Redesigning a nanobody against a RelE/ParE family toxin

The target is a type II toxin-antitoxin system RelE/ParE family toxin from Gammaproteobacteria.

Target sequence: MEIKWLRKAIANIEAEFRYIAEEHPQAAERFINEVWRLTQLLKEQPAMGQEGRVPETRELILHNYPYIIPYRVRNNTIQVLRVFHSHRRTPTKW

Starting nanobody, numbered sequentially along the chain: QVQLQESGGGLVQPGGSLRLSCAASGSISGIYQMGWYRQAPGKQREQVATISLFGSTDYADSVKGRFTISRDNAKNTVYLQMNSLKPEDTAVYYCNAEALFSTTGDSESWGQGTQVTVSS

All structures and binding outcomes here are predictions from modeled interfaces, not measurements.

1. What does F54V do to the nanobody's CDR2, where Phe54 rests against the target's Phe17? The mutant ranks higher and becomes the baseline. Val54 keeps that contact and adds the target's Pro25 and Glu29, so a compact, branched side chain seems to fit this helical surface better than a ring.

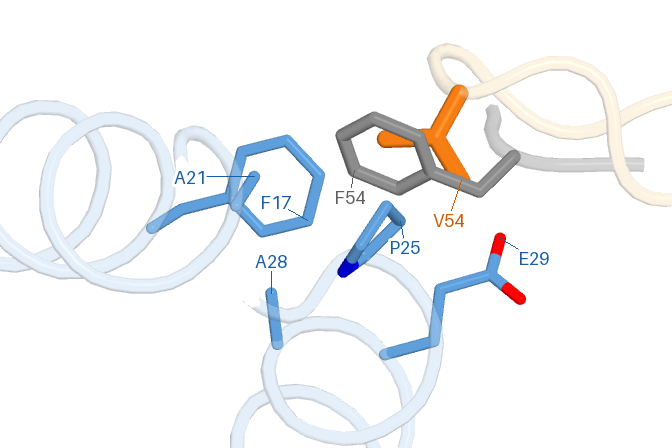
F54V near the target's Phe17, Pro25 and Glu29, with the old side chain gray, the new one orange and target residues blue. Only one of the repeated predictions is pictured each time, with dashes for its possible hydrogen bonds; only those that persist from model to model count as bonds in the text.

2. How does S56N/S102D fare, given that Ser56 hydrogen-bonds to the target's Glu29 and CDR3's Ser102 pairs backbone to backbone with its Trp5? It ranks far lower and is dropped. No reliable complex emerges, and either edit could be responsible.

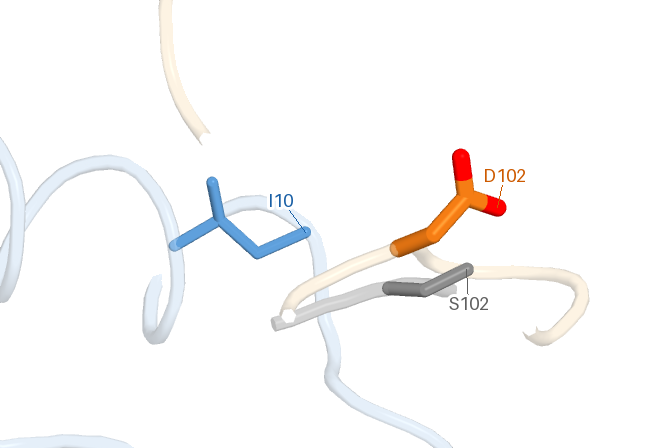
S102D beside the target's Ile10.

3. What if the pair is L53I/S102D, changing CDR2's Leu53, which grazes the target's Phe17, along with Ser102? Predicted binding is much weaker, with no trustworthy placement. Suspicion falls on the recurring Asp102.

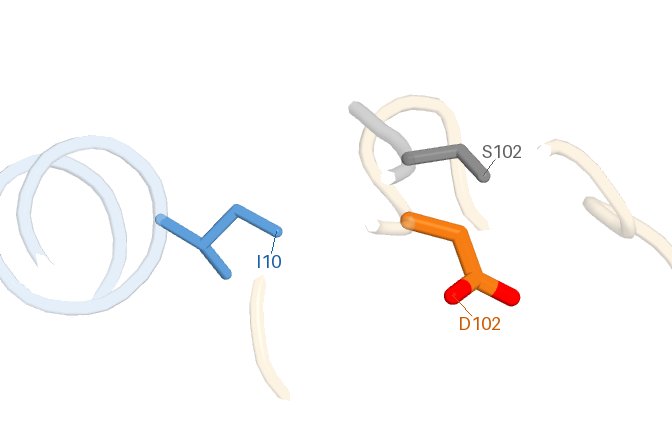
S102D with the target's Ile10.

4. What about G30I/F101T? In CDR1, Gly30's backbone hydrogen-bonds to the target's Glu14, while CDR3's Phe101 nestles among its Trp5, Ile13, Ile32, Val35 and Trp36. The mutant falls far below the baseline, its docking uncertain. Threonine probably cannot fill that hydrophobic pocket, though Ile30 may contribute.

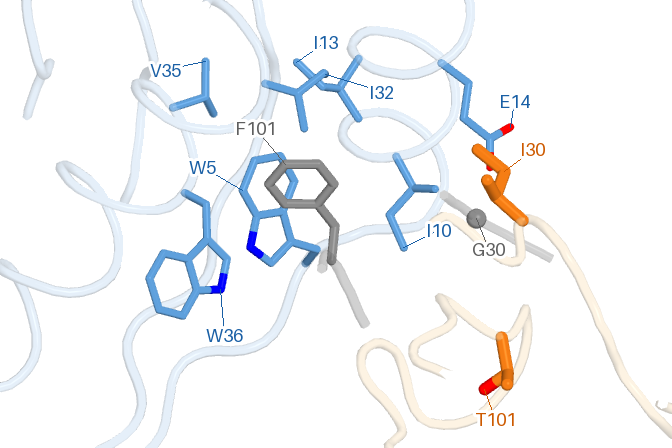
G30I/F101T laid onto the baseline's pose, near the target's Trp5, Ile13, Glu14 and Trp36.

5. How does G30P/L53V do, replacing Gly30, bonded to the target's Glu14, and Leu53, at the edge of its Phe17? It ranks lower. Neither new residue holds a contact, and the binder's Ile31 and Ser56 lose the target's Phe17 and Glu29, respectively. Proline lacks a backbone NH and may also reshape the loop.

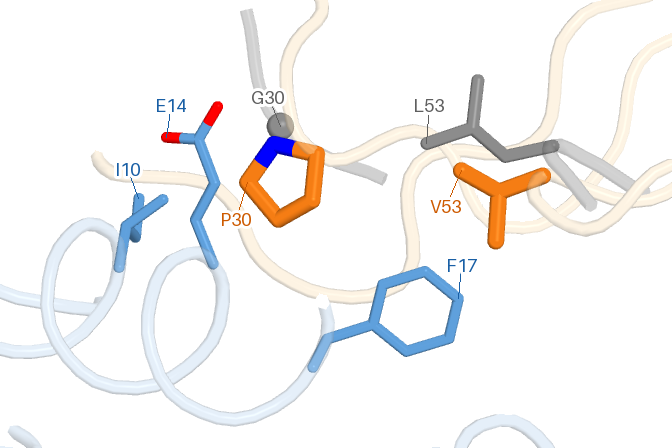
G30P/L53V near the target's Glu14 and Phe17.

6. And G30L/L53I/S56N/D106E? Gly30, Leu53 and Ser56 meet the target's Glu14, Phe17 and Glu29, respectively, while CDR3's Asp106 has no lasting partner. This mutant is predicted to bind more tightly and is carried forward. Leu30 lies against the target's Glu14 and Phe17, Ile53 settles onto Phe17, and Asn56 hydrogen-bonds to both Gln26 and Glu29. Glu106 stays free. The binder's Tyr32 gains contacts with the target's Glu29 and Asn33, while Ile31 loses its packing. Better coverage of Phe17 may help, but no edit can take sole credit.

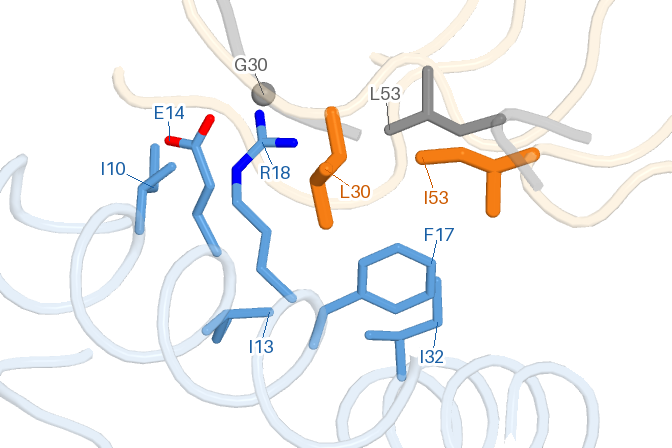
G30L/L53I near the target's Ile13, Glu14 and Phe17.

7. What comes of Y32F/V54W? The binder's Tyr32 hydrogen-bonds to the target's Glu29 and Asn33 and leans on its Ile32, while Val54 touches Phe17, Pro25 and Glu29. The ranking drops steeply, and no dependable complex forms. Tryptophan may be too bulky where valine outdid phenylalanine, though Phe32's part is unresolved.

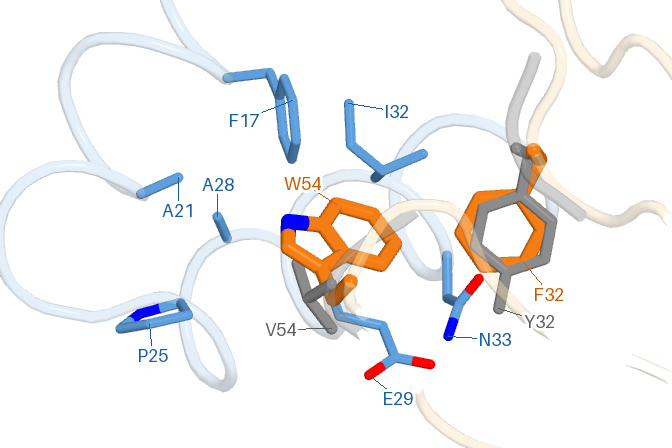
Y32F/V54W near the target's Phe17, Pro25, Glu29 and Asn33.

8. How does Y32F/S52H/V54T/N56T compare? All of the old residues meet the target's Glu29, with Tyr32, Ser52 and Asn56 hydrogen-bonding to it. The mutant is predicted to bind far more weakly. Phe32 retains only the target's Ile32, His52 just brushes Glu29, Thr54 keeps Glu29 but loses Phe17 and Pro25, and Thr56 disengages. Losing hydrogen bonds and hydrophobic packing together is the likely cost.

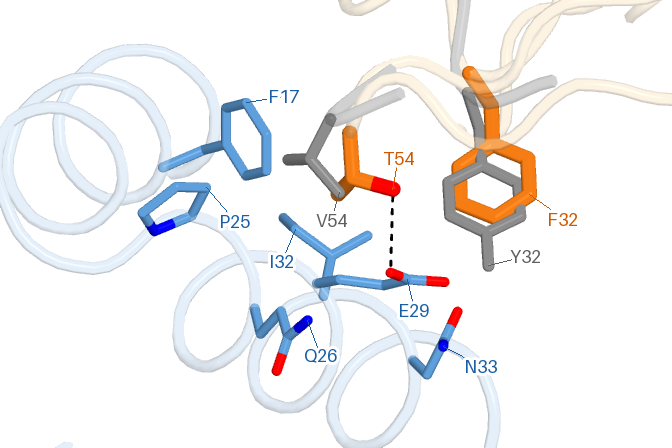
Y32F/V54T near the target's Phe17, Glu29 and Ile32.

9. What does S102D do alone, at the residue whose backbone pairs with the target's Trp5? It ranks far lower, without a credible docking, so this edit could account for the drops in mutants 2 and 3. Aspartate can make the same backbone bond in principle, but its charge may be unwelcome near the target's hydrophobic Ile10.

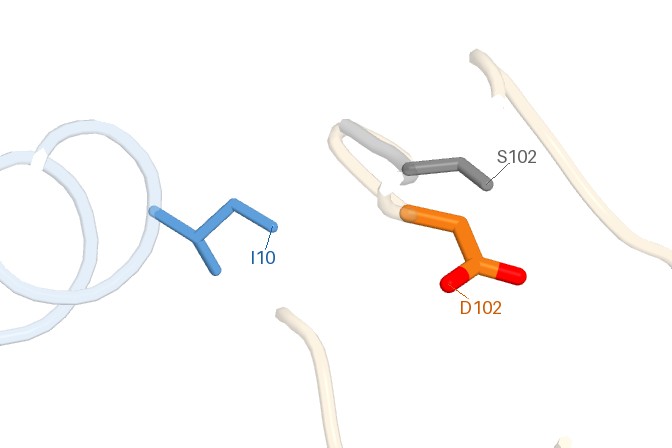
S102D next to the target's Ile10.

10. Where does I28F/L30M/L100V/F101Y land? In CDR1, Ile28 has no steady partner and Leu30 covers the target's Glu14 and Phe17; in CDR3, Leu100 rests on its Trp36 and Phe101 fills the pocket. It lands far below the baseline, with no reliable structure. Burying Tyr101's hydroxyl could be costly, but the edits cannot be separated.

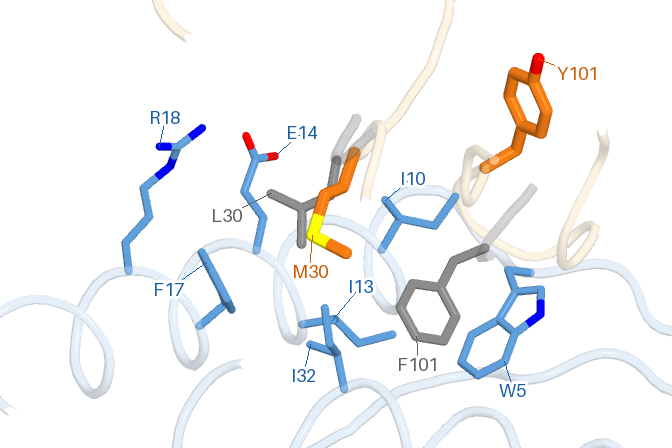
L30M/F101Y laid onto the baseline's pose, near the target's Trp5, Ile13, Glu14 and Phe17.

11. What happens with S52D/S102E, when Ser52 hydrogen-bonds to the target's Glu29 and Ser102 to its Trp5 backbone? Predicted binding weakens sharply, and the placement becomes uncertain. Asp52 would plausibly repel Glu29, while Glu102 repeats the negative charge already tried at that position.

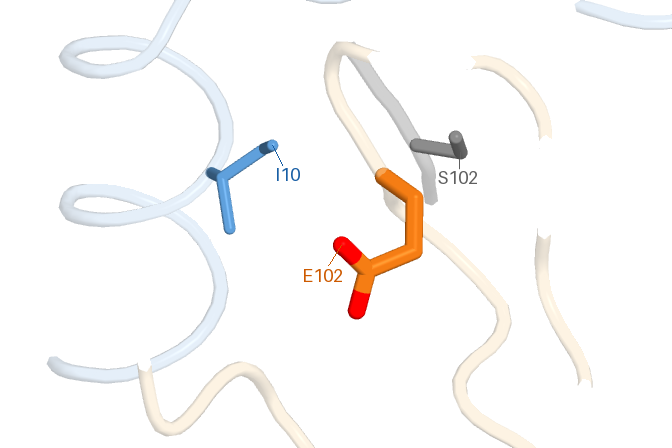
S102E beside the target's Ile10.

12. How about L30Y/L100Y, replacing the leucines that lie on the target's Glu14 and Phe17 and on its Trp36? The mutant ranks much lower and finds no convincing fit. One or both sites may lack room for a tyrosine ring.

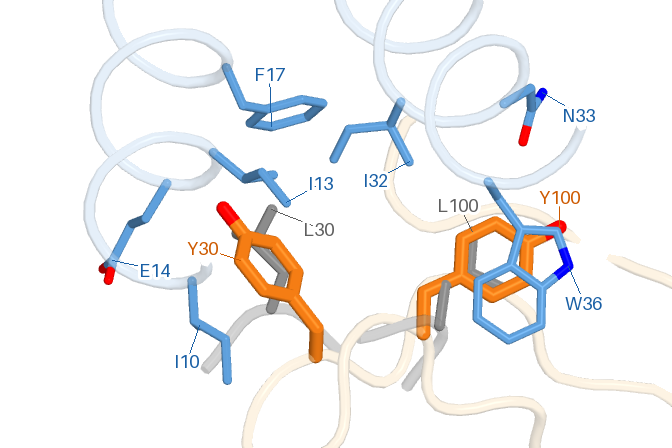
L30Y/L100Y near the target's Glu14, Phe17 and Trp36.

13. What is the effect of Y32N/S107T, with Tyr32 bonded to the target's Glu29 and Asn33, and CDR3's Ser107 unengaged? It ranks higher and is the new baseline. Asn32 only skims the target's Glu29 and Ile32, so tyrosine's hydrogen bonds appear dispensable. Thr107 reaches the target's Trp36, perhaps through its added methyl group, though either edit could supply the gain.

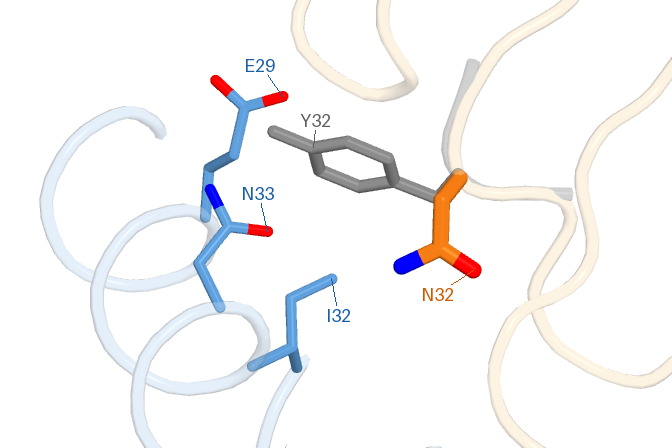
Y32N near the target's Glu29, Ile32 and Asn33.

14. How does T103V/G105E play out in CDR3, where Thr103 lies against the target's Arg7 and Gly105 brushes its Ile3 and Lys4? It is predicted to bind more weakly. Val103 keeps Arg7. Glu105 forms a salt bridge with the target's Lys43 and a hydrogen bond to its Ile3 backbone, but sits near the like-charged Glu2, and Ser102 loses its pairing with Trp5. These costs seem to outweigh the new bonds.

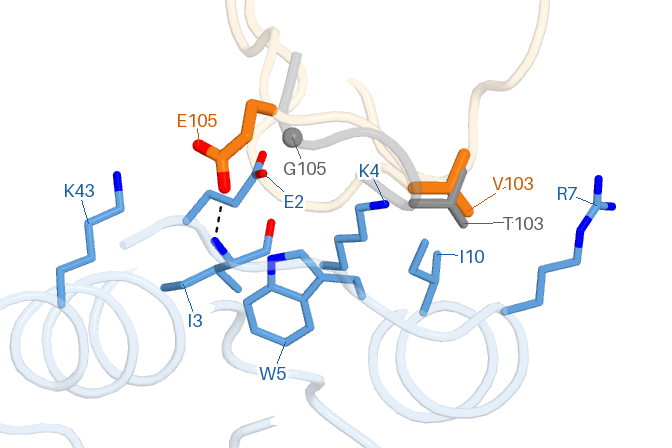
T103V/G105E near the target's Glu2, Ile3, Arg7 and Lys43.

15. And F101S/G105N, changing the pocket-filling Phe101 and the Gly105 beside the target's Ile3 and Lys4? The mutant ranks far lower, with no dependable binding mode. As with threonine, a small polar residue at 101 probably leaves the pocket empty, although Asn105 may add to the loss.

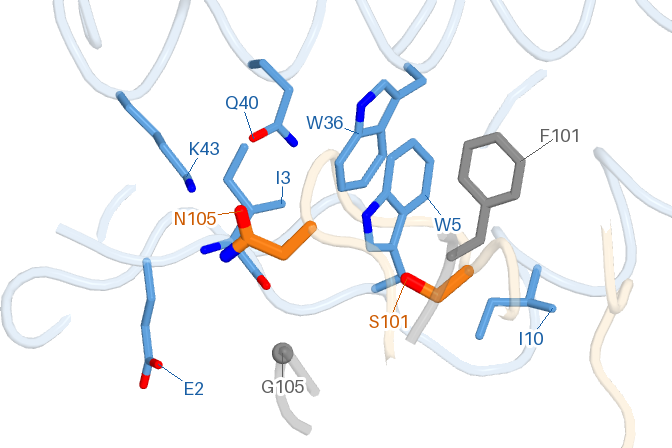
F101S/G105N laid onto the baseline's pose, near the target's Ile3, Trp5 and Trp36.

16. What does S29T/L100I bring, given that CDR1's Ser29 lightly touches the target's Ile10 and Glu14, and Leu100 rests on its Trp36? It brings a lower ranking. Thr29 grazes only Glu14, and Ile100 still meets Trp36. Such small contact changes do not explain the drop.

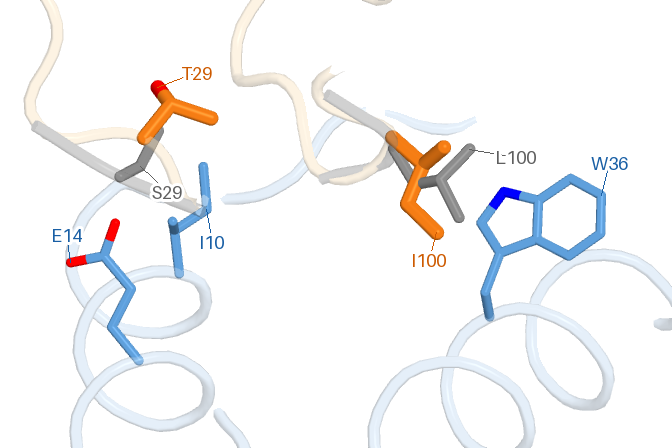
S29T/L100I near the target's Ile10, Glu14 and Trp36.

17. How does S29H/G105Y fare, enlarging Ser29, near the target's Ile10 and Glu14, and Gly105, near its Ile3 and Lys4? Predicted binding is weaker. Yet His29 now presses on Ile10, and Tyr105 on the target's Glu2 and Ile3. Every mutant replacing Gly105 has ranked lower, hinting that the loop needs glycine's flexibility, though none changes it alone.

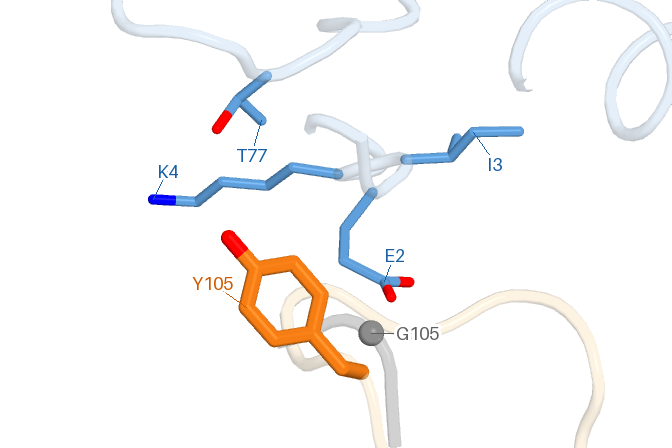
G105Y near the target's Glu2, Ile3 and Lys4.

18. What about I28V/E98L, where Ile28 just reaches the target's Glu14 and CDR3's Glu98 makes no stable contact? The mutant ranks higher and takes over as the baseline. Neither new residue steadily touches the target, so contacts offer no explanation; an effect on loop shape or charge is possible.

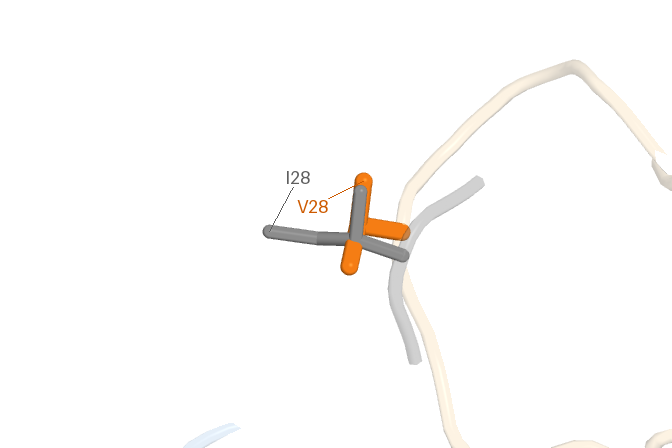
I28V, with no target residue close enough to draw.

19. What follows from L100I/T107S, with Leu100 resting on the target's Trp36 and Thr107 grazing it? It ranks lower. Ile100 keeps the contact and Ser107 loses it, while Phe101 picks up the target's Val35. With mutants 13 and 16, this suggests that leucine and threonine suit Trp36 better, though neither edit is isolated.

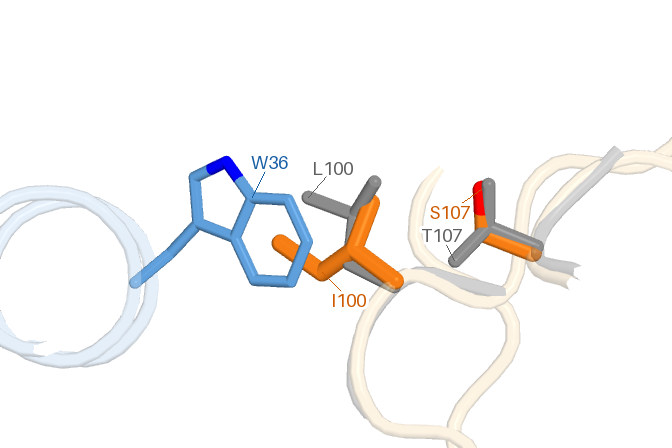
L100I/T107S beside the target's Trp36.

The best design is mutant 18, which carries I28V/G30L/Y32N/L53I/F54V/S56N/E98L/D106E/S107T. It ranks far above the start, and its interface is modeled with confidence.

Final sequence: QVQLQESGGGLVQPGGSLRLSCAASGSVSLINQMGWYRQAPGKQREQVATISIVGNTDYADSVKGRFTISRDNAKNTVYLQMNSLKPEDTAVYYCNALALFSTTGETESWGQGTQVTVSS

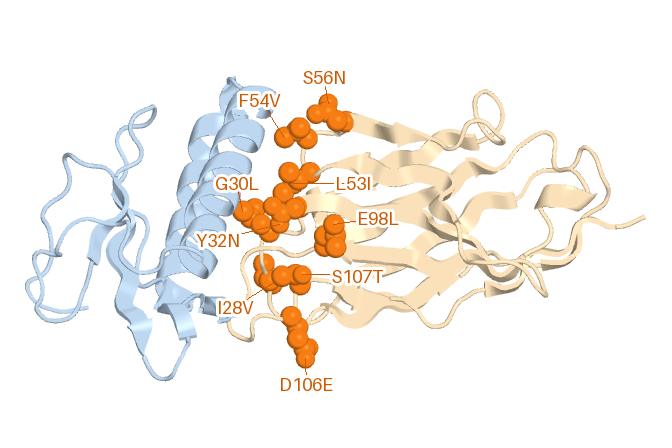
The final complex, target pale blue and binder pale orange, with side chains that differ from the start as orange spheres.

So what does this target want? The predictions favor phenylalanine at binder position 101, in the pocket formed by the target's Trp5, Ile13, Ile32 and Trp36, with Leu100 and possibly Thr107 against Trp36. Next door, they favor serine at 102, its backbone paired with the target's strand at Trp5. Around the target's Phe17 they favor branched aliphatic side chains: Leu30, Ile53 and Val54. Its Glu29 is best met by the neutral hydrogen-bond donors Ser52 and Asn56, the latter also reaching Gln26.

The clearest things to avoid are aspartate at binder position 102 and a return to phenylalanine at 54, each tested alone. Combined edits also argue against acids at 52 or 102, polar replacements at 101, tyrosine at 30 or 100, and replacing Gly105. Extra contacts do not by themselves guarantee tighter predicted binding.